The target is a fimbrial biogenesis chaperone from Enterobacterales.

Target sequence: MASQLSFRREGNVLIAENPTPYWLTFSRLHVGASEMDKAQLRLMVPPKGQRQYRLPEGATGKVSWQLIDEDGWDTPFKHQNL

Starting nanobody, numbered sequentially along the chain: QVQLVESGGGSVQAGGSLRLSCAASGSIFGIDLMGWYRQAPGKQRELVAAIDSVDVTSYADFVKGRFTISRDNAKNTVYLQMNSLKPEDTAVYYCKAITLNDGPPLRLYQYWGQGTQVTVSS

All structures and effects on binding described here come from computational prediction, not from laboratory measurement.

## Mutant 1: D52S, S58N, N101D

In the starting design, our first incumbent, D52 and S58 of CDR2 lie against target W23. D52 also forms a salt bridge with target R51, while S58 hydrogen-bonds to W23 and touches target P47. N101 in CDR3 grazes target R42.

The three edits together are predicted to be strongly deleterious, and the mutant cannot be placed reliably on the target. Losing the salt bridge is a plausible cause, but no edit is tested alone.

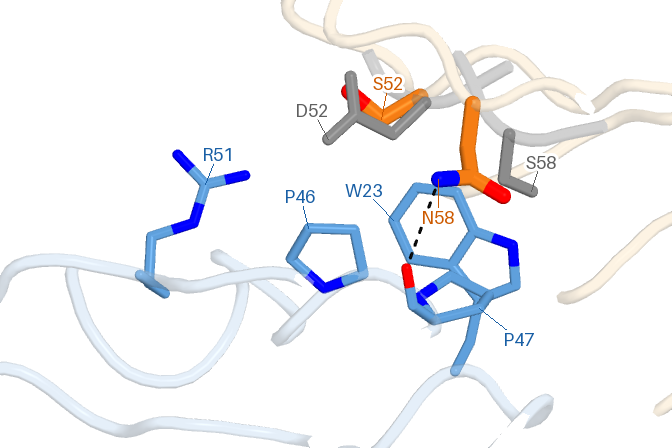
S58N and D52S near target W23, P47 and R51, with old side chains gray, new ones orange and target residues blue. Here and below, any dashes link polar atoms that lie close in one sampled model; the text follows the consensus of the predictions, so the two can differ.

## Mutant 2: L33M, I98V

L33 in CDR1 rests against target W23 and M44, and I98 in CDR3 also meets M44. The pair of edits is predicted to be deleterious.

Both new residues keep those partners and binder L108 reaches target T25, but binder S58 loses its hydrogen bond to W23. Even conservative hydrophobic swaps may shift the fit around this tryptophan.

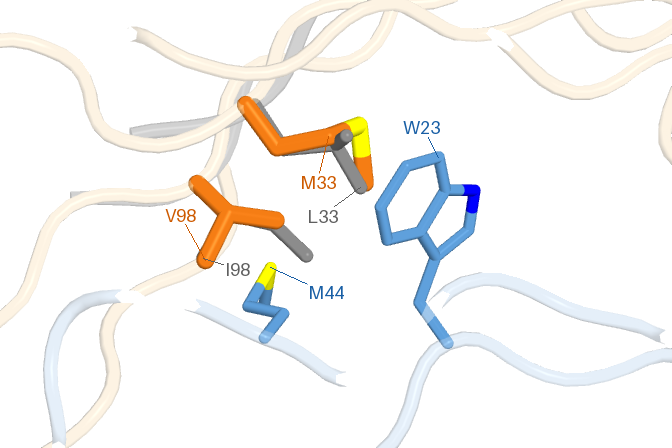
L33M and I98V beside target W23 and M44.

## Mutant 3: S58N, L100M, L108G

Binder S58 hydrogen-bonds to target W23. In CDR3, L100 contacts target T25 and R42, with a backbone hydrogen bond to the latter, and L108 leans on target I68.

The prediction is strongly deleterious, with no dependable binding geometry. S58N is shared with mutant 1, which makes it a suspect, although changing both leucines could also loosen CDR3.

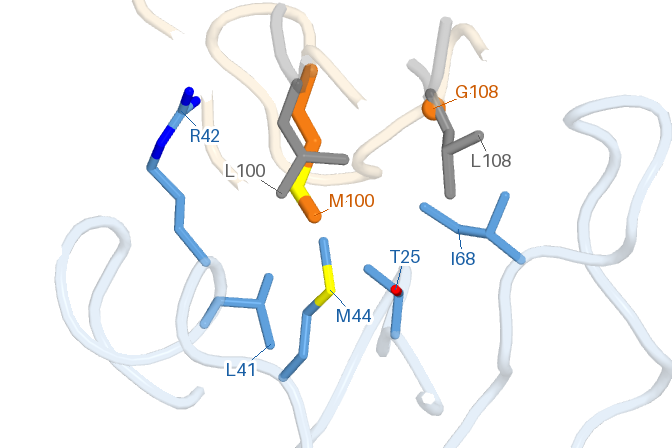
L100M and L108G with target T25, R42 and I68.

## Mutant 4: S58M, I98P

These edits replace binder S58, which sits against target W23 and P47, and binder I98, which touches target M44. Their combined effect is predicted to be strongly deleterious.

No trustworthy complex emerges. Methionine removes the serine hydroxyl and adds bulk, while proline restricts the backbone near the base of CDR3. Either could be responsible.

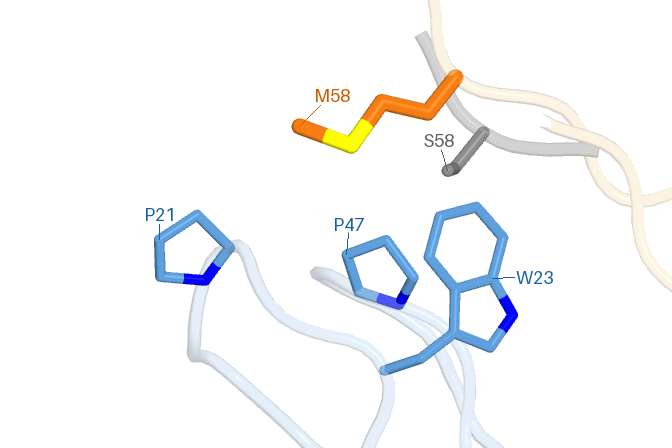
S58M near target P21, W23 and P47.

## Mutant 5: L108H

Binder L108 makes a hydrophobic contact with target I68. Histidine in its place is predicted to be deleterious.

H108 still touches I68 and even gains a hydrogen bond to target T25, so the contacts alone do not explain the result. A rigid, polar ring may be awkward to accommodate here.

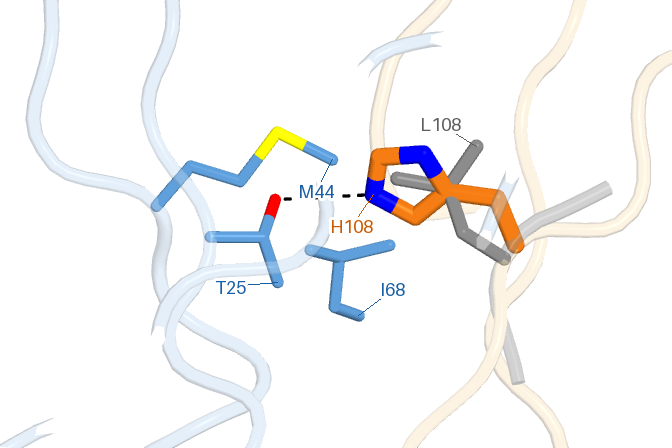
L108H beside target T25, M44 and I68.

## Mutant 6: S58P, D102E

Binder S58 supplies a hydrogen bond to target W23, whereas D102 in CDR3 only brushes target R42. This mutant is predicted to be deleterious.

P58 stays against target W23 and P47 but lacks the hydrogen bond, and E102 remains marginal. The missing hydroxyl is the likelier cause and fits the other mutants at position 58, though all carry additional edits.

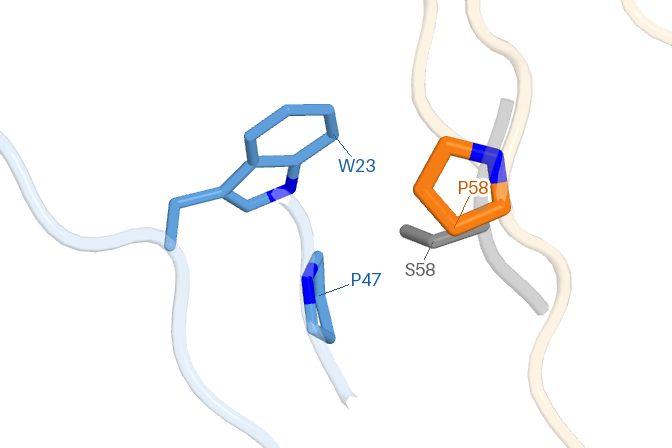
S58P against target W23 and P47.

## Mutant 7: V56T, P105K

V56 in CDR2 touches target W23 and P46, and P105 in CDR3 has no lasting target contact. Together the edits are predicted to be beneficial, and the mutant becomes the incumbent.

T56 keeps the valine's contacts and adds a hydrogen bond to target R51. K105 forms a salt bridge with target D74. Each adds a polar interaction without sacrificing packing, so either could account for the gain.

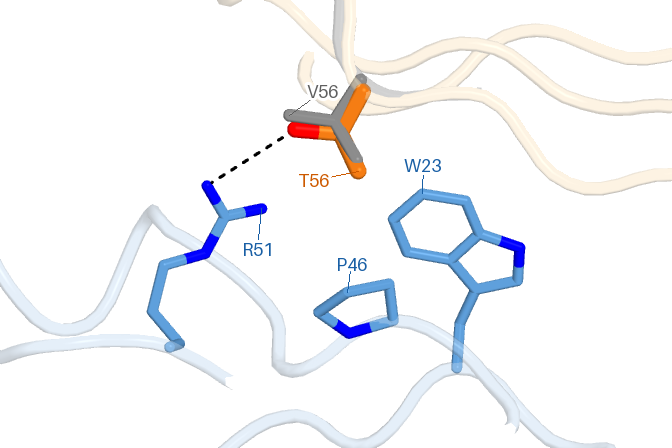
V56T with target W23, P46 and R51.

## Mutant 8: A50P, L108M

A50 in CDR2 lies against target W23, and binder L108 against target I68. The edits are predicted to be strongly deleterious, leaving the binder's placement uncertain.

Proline lacks a backbone amide hydrogen and may distort the strand that faces W23. A contribution from L108M cannot be excluded.

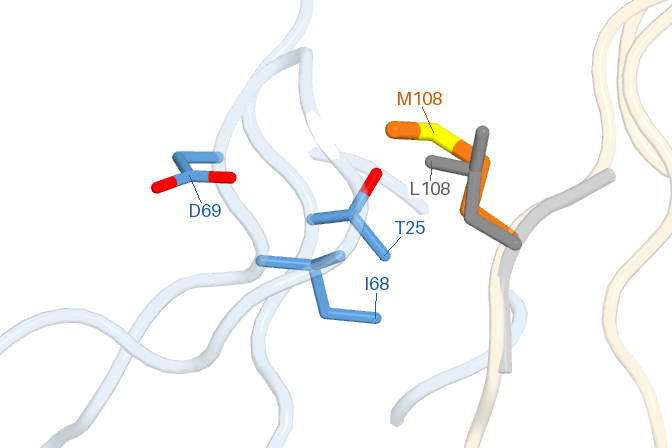
L108M near target T25, I68 and D69.

## Mutant 9: N101E, P104D, L106I

In CDR3, N101 and P104 make only glancing contact with target R42 and K38, respectively, and L106 rests on target L41. The combination is predicted to be beneficial, and all three edits pass into the incumbent.

I106 makes a backbone-to-backbone hydrogen bond with target S27 and contacts target K38, L41 and I68. Binder D102 and K105 also settle closer to the target, while binder I98 draws away from M44. E101 has no stable partner, and D104 only skims target R28 and K38. The loop appears to reseat, perhaps helped by isoleucine's preference for an extended backbone, but the credit belongs to the set.

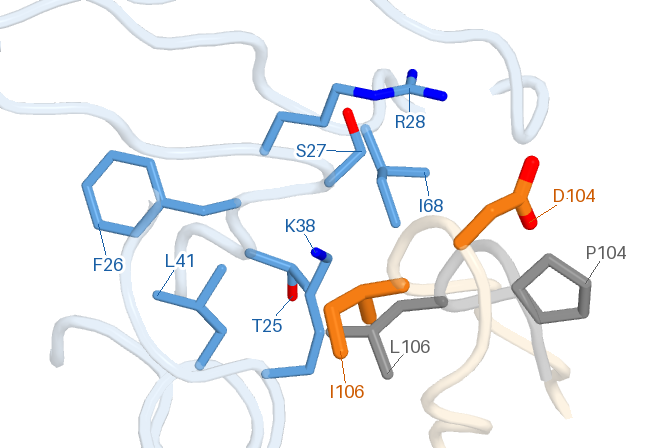
L106I and P104D near target S27, R28, K38, L41 and I68.

## Mutant 10: K105W

Binder K105 lies along target S27 and R28 and pairs with target D74. Substituting tryptophan is predicted to be deleterious.

W105 merely grazes target K38. The salt bridge disappears, as does the backbone bond from binder I106 to S27, and small gains elsewhere do not compensate. Lysine's charge and reach probably help hold the loop in place.

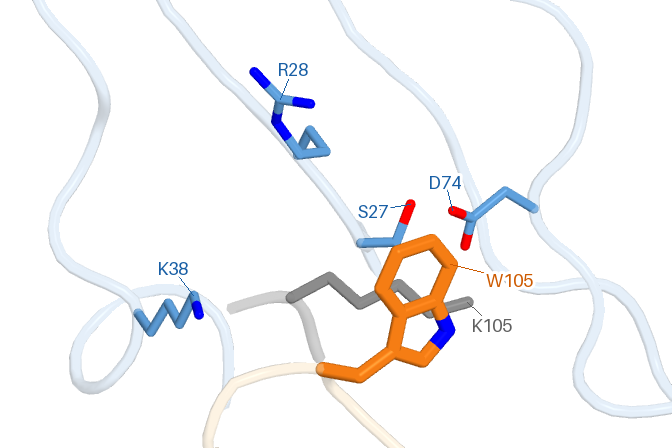
K105W with target S27, R28, K38 and D74.

## Mutant 11: I98L

Binder I98 now makes only faint contact with target M44. Its isomer leucine is predicted to be strongly deleterious.

L98 meets M44 more fully, yet binder D102 loses target K38, and binder K105 loses target S27 and R28. A side chain branched at the β-carbon may support the shape of CDR3, a role that would outweigh the local contact.

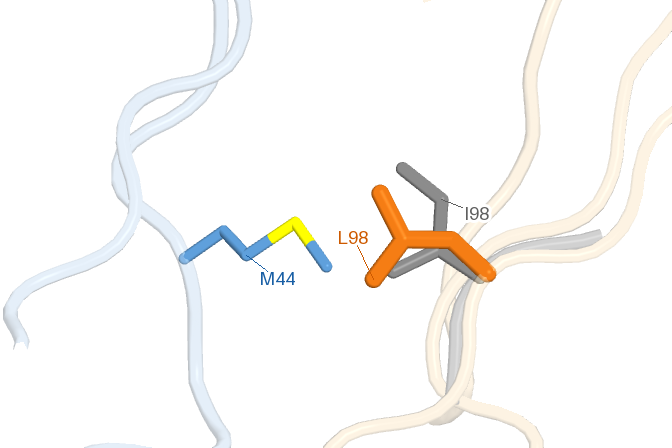
I98L beside target M44.

## Mutant 12: G30I, L33D, D52G

G30 in CDR1 just reaches target R42. Binder L33 covers target W23 and M44, and binder D52 touches W23 and pairs with target R51.

A strongly deleterious effect is predicted, and no credible docked arrangement remains. The edits put a charge against a hydrophobic patch, remove a salt bridge and replace a flexible glycine, any of which could be costly.

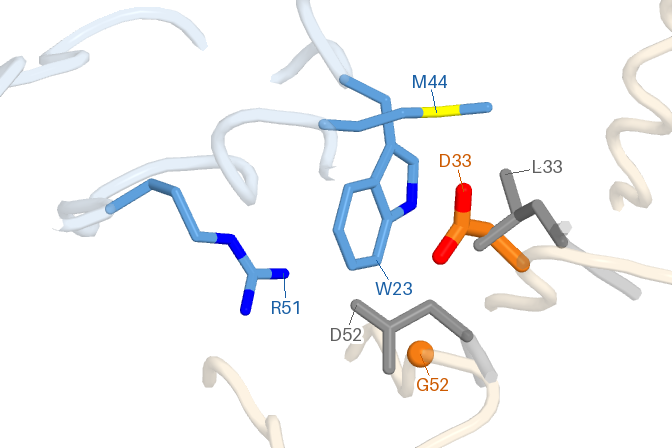
L33D and D52G with target W23, M44 and R51.

## Mutant 13: T56V, K105P, I106L

These edits restore three starting residues. Binder T56 hydrogen-bonds to target R51, K105 pairs with target D74, and I106 bonds to the backbone of target S27. The reversion is predicted to be strongly deleterious.

All three interactions vanish, and L106 retains only target L41. Binder D104 gains a salt bridge with target K38, apparently too little to replace the loop's hold around S27.

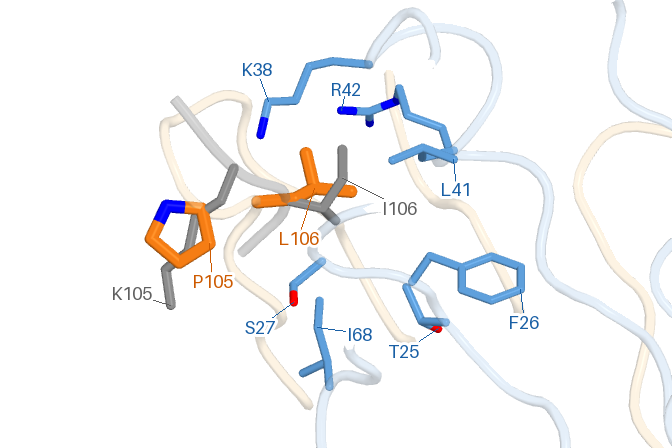
I106L and K105P near target S27, K38, L41 and I68.

## Mutant 14: D102A

Binder D102 touches target K38 and forms a salt bridge with target R42. Alanine here is predicted to be beneficial, giving a new incumbent.

A102 keeps the K38 contact without the salt bridge, and binder I106 slips off target I68. These changes do not explain the gain. Possibly the aspartate costs more to desolvate than it returns, or is repelled by its acidic binder neighbors E101 and D104.

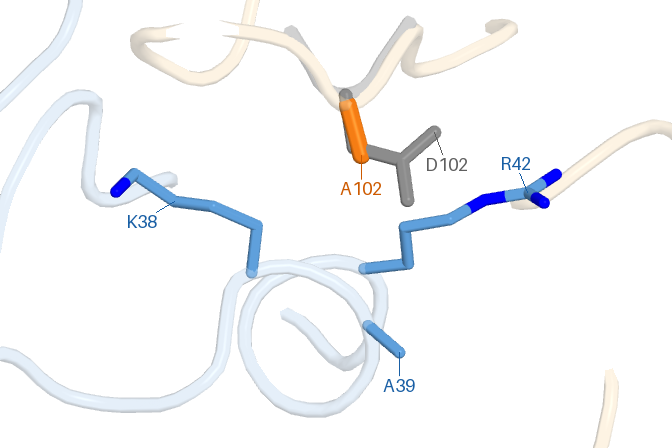
D102A beside target K38, A39 and R42.

## Mutant 15: A50Y, I98K, L100Q

Binder A50 touches target W23, I98 brushes target M44, and L100 lies against target T25 and R42. This triple mutant is predicted to be strongly deleterious.

Y50 still meets W23, K98 finds no steady partner, and Q100 hydrogen-bonds to the R42 backbone but loses T25. Binder A102 and K105 lose contacts with target K38 and S27, respectively. Two polar replacements may unsettle CDR3, although the bulky tyrosine could also contribute.

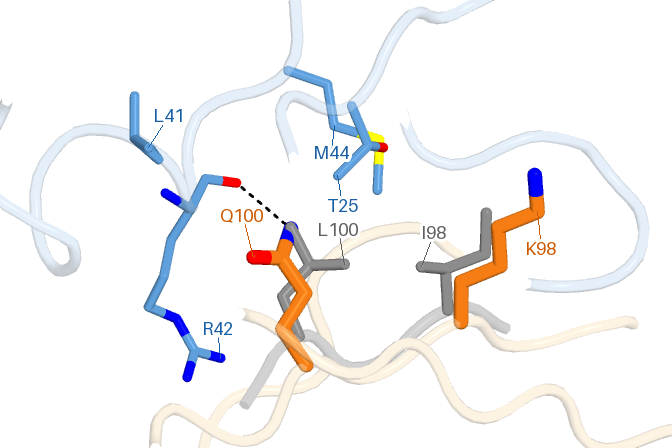
L100Q and I98K with target T25, R42 and M44.

## Mutant 16: I98V

This edit shortens binder I98, which is only lightly in contact with target M44. It is predicted to be neutral, and the incumbent stays.

V98 has no persistent target contact, and a salt bridge between framework D61 and target K48 drops out at no evident cost. Valine shares the β-branching that leucine lacks, supporting a structural role for this position. The result also points to L33M as the problem in mutant 2, though the background differs.

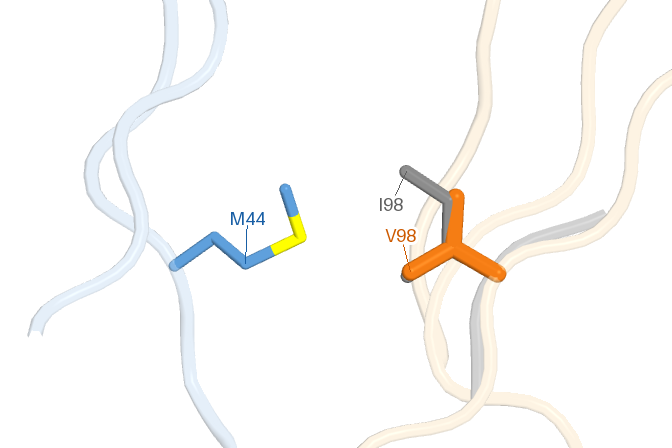
I98V near target M44.

## Mutant 17: L108S

Binder L108 sits against target T25 and I68. Serine proves neutral in the prediction, so the incumbent keeps leucine.

S108 still touches I68, while binder I98 and L100 close in on target M44. Leucine's bulk thus seems dispensable, and histidine's earlier penalty may reflect shape more than polarity.

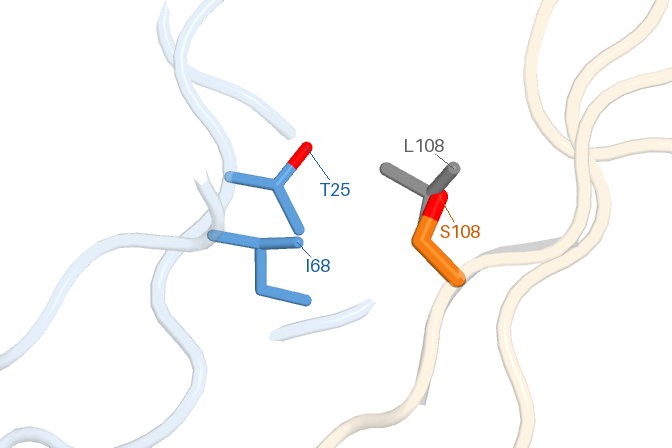
L108S with target T25 and I68.

## Mutant 18: T56V

Binder T56 touches target W23 and P46, but in the current incumbent it shows no hydrogen bond to target R51. Returning to valine is predicted to be neutral, and threonine is retained.

The similarly shaped V56 makes the same contacts. By inference, P105K probably drove the gain in mutant 7, and the CDR3 reversions the loss in mutant 13.

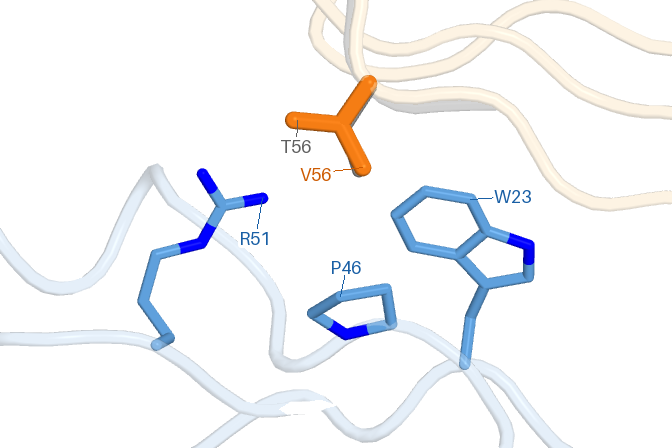
T56V near target W23, P46 and R51.

## Mutant 19: I106E

Binder I106 nestles against target K38 and L41 and bonds to the backbone of target S27. For glutamate, the predicted effect is strongly deleterious.

E106 keeps only fleeting contacts, and binder A102 and K105 lose target K38 and S27, respectively. Despite the nearby positive charge of K38, the site seems to need a hydrophobic side chain that seats the backbone against S27.

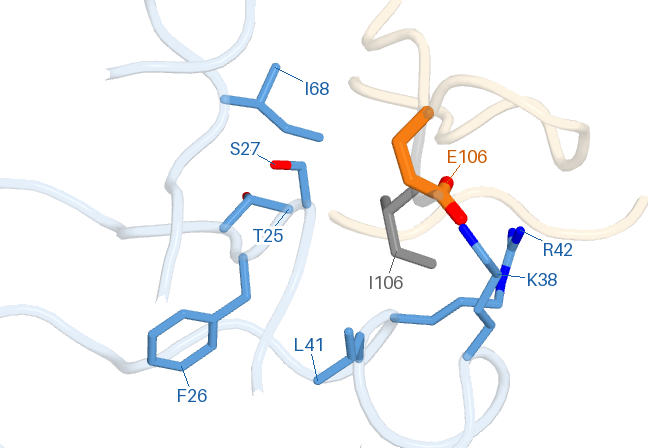
I106E with target S27, K38, L41 and I68.

## The resulting design

The best design is mutant 14, carrying V56T, N101E, D102A, P104D, P105K and L106I. It has a confidently modelled interface and is predicted to bind far better than the start.

Final sequence: QVQLVESGGGSVQAGGSLRLSCAASGSIFGIDLMGWYRQAPGKQRELVAAIDSVDTTSYADFVKGRFTISRDNAKNTVYLQMNSLKPEDTAVYYCKAITLEAGDKIRLYQYWGQGTQVTVSS

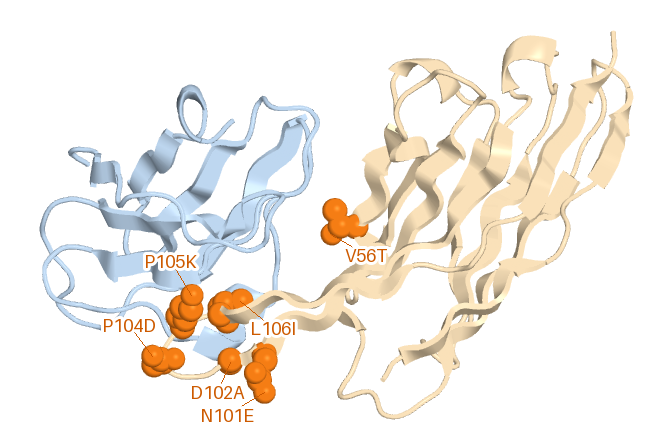
The whole final complex, with the target pale blue, the binder pale orange and side chains that differ from the start as orange spheres.

The predictions favor a binder that holds two regions of this target. Around target W23 and M44, they favor hydrophobic L33, small A50, hydrogen-bonding S58 and acidic D52 facing target R51, although this evidence comes from combined edits. Valine and threonine serve equally at binder position 56. Binder D32 and L100 engage target R42, though D32 is never varied.

Around target S27, K38 and L41, the predictions favor hydrophobic I106, positively charged K105 reaching target D74, and alanine over aspartate at binder position 102. Binder position 98 appears to need β-branched isoleucine or valine, while 108 accepts leucine or serine.

The edits to avoid are leucine at binder position 98, tryptophan at 105, glutamate at 106 and histidine at 108, and probably any that disturb the residues surrounding target W23.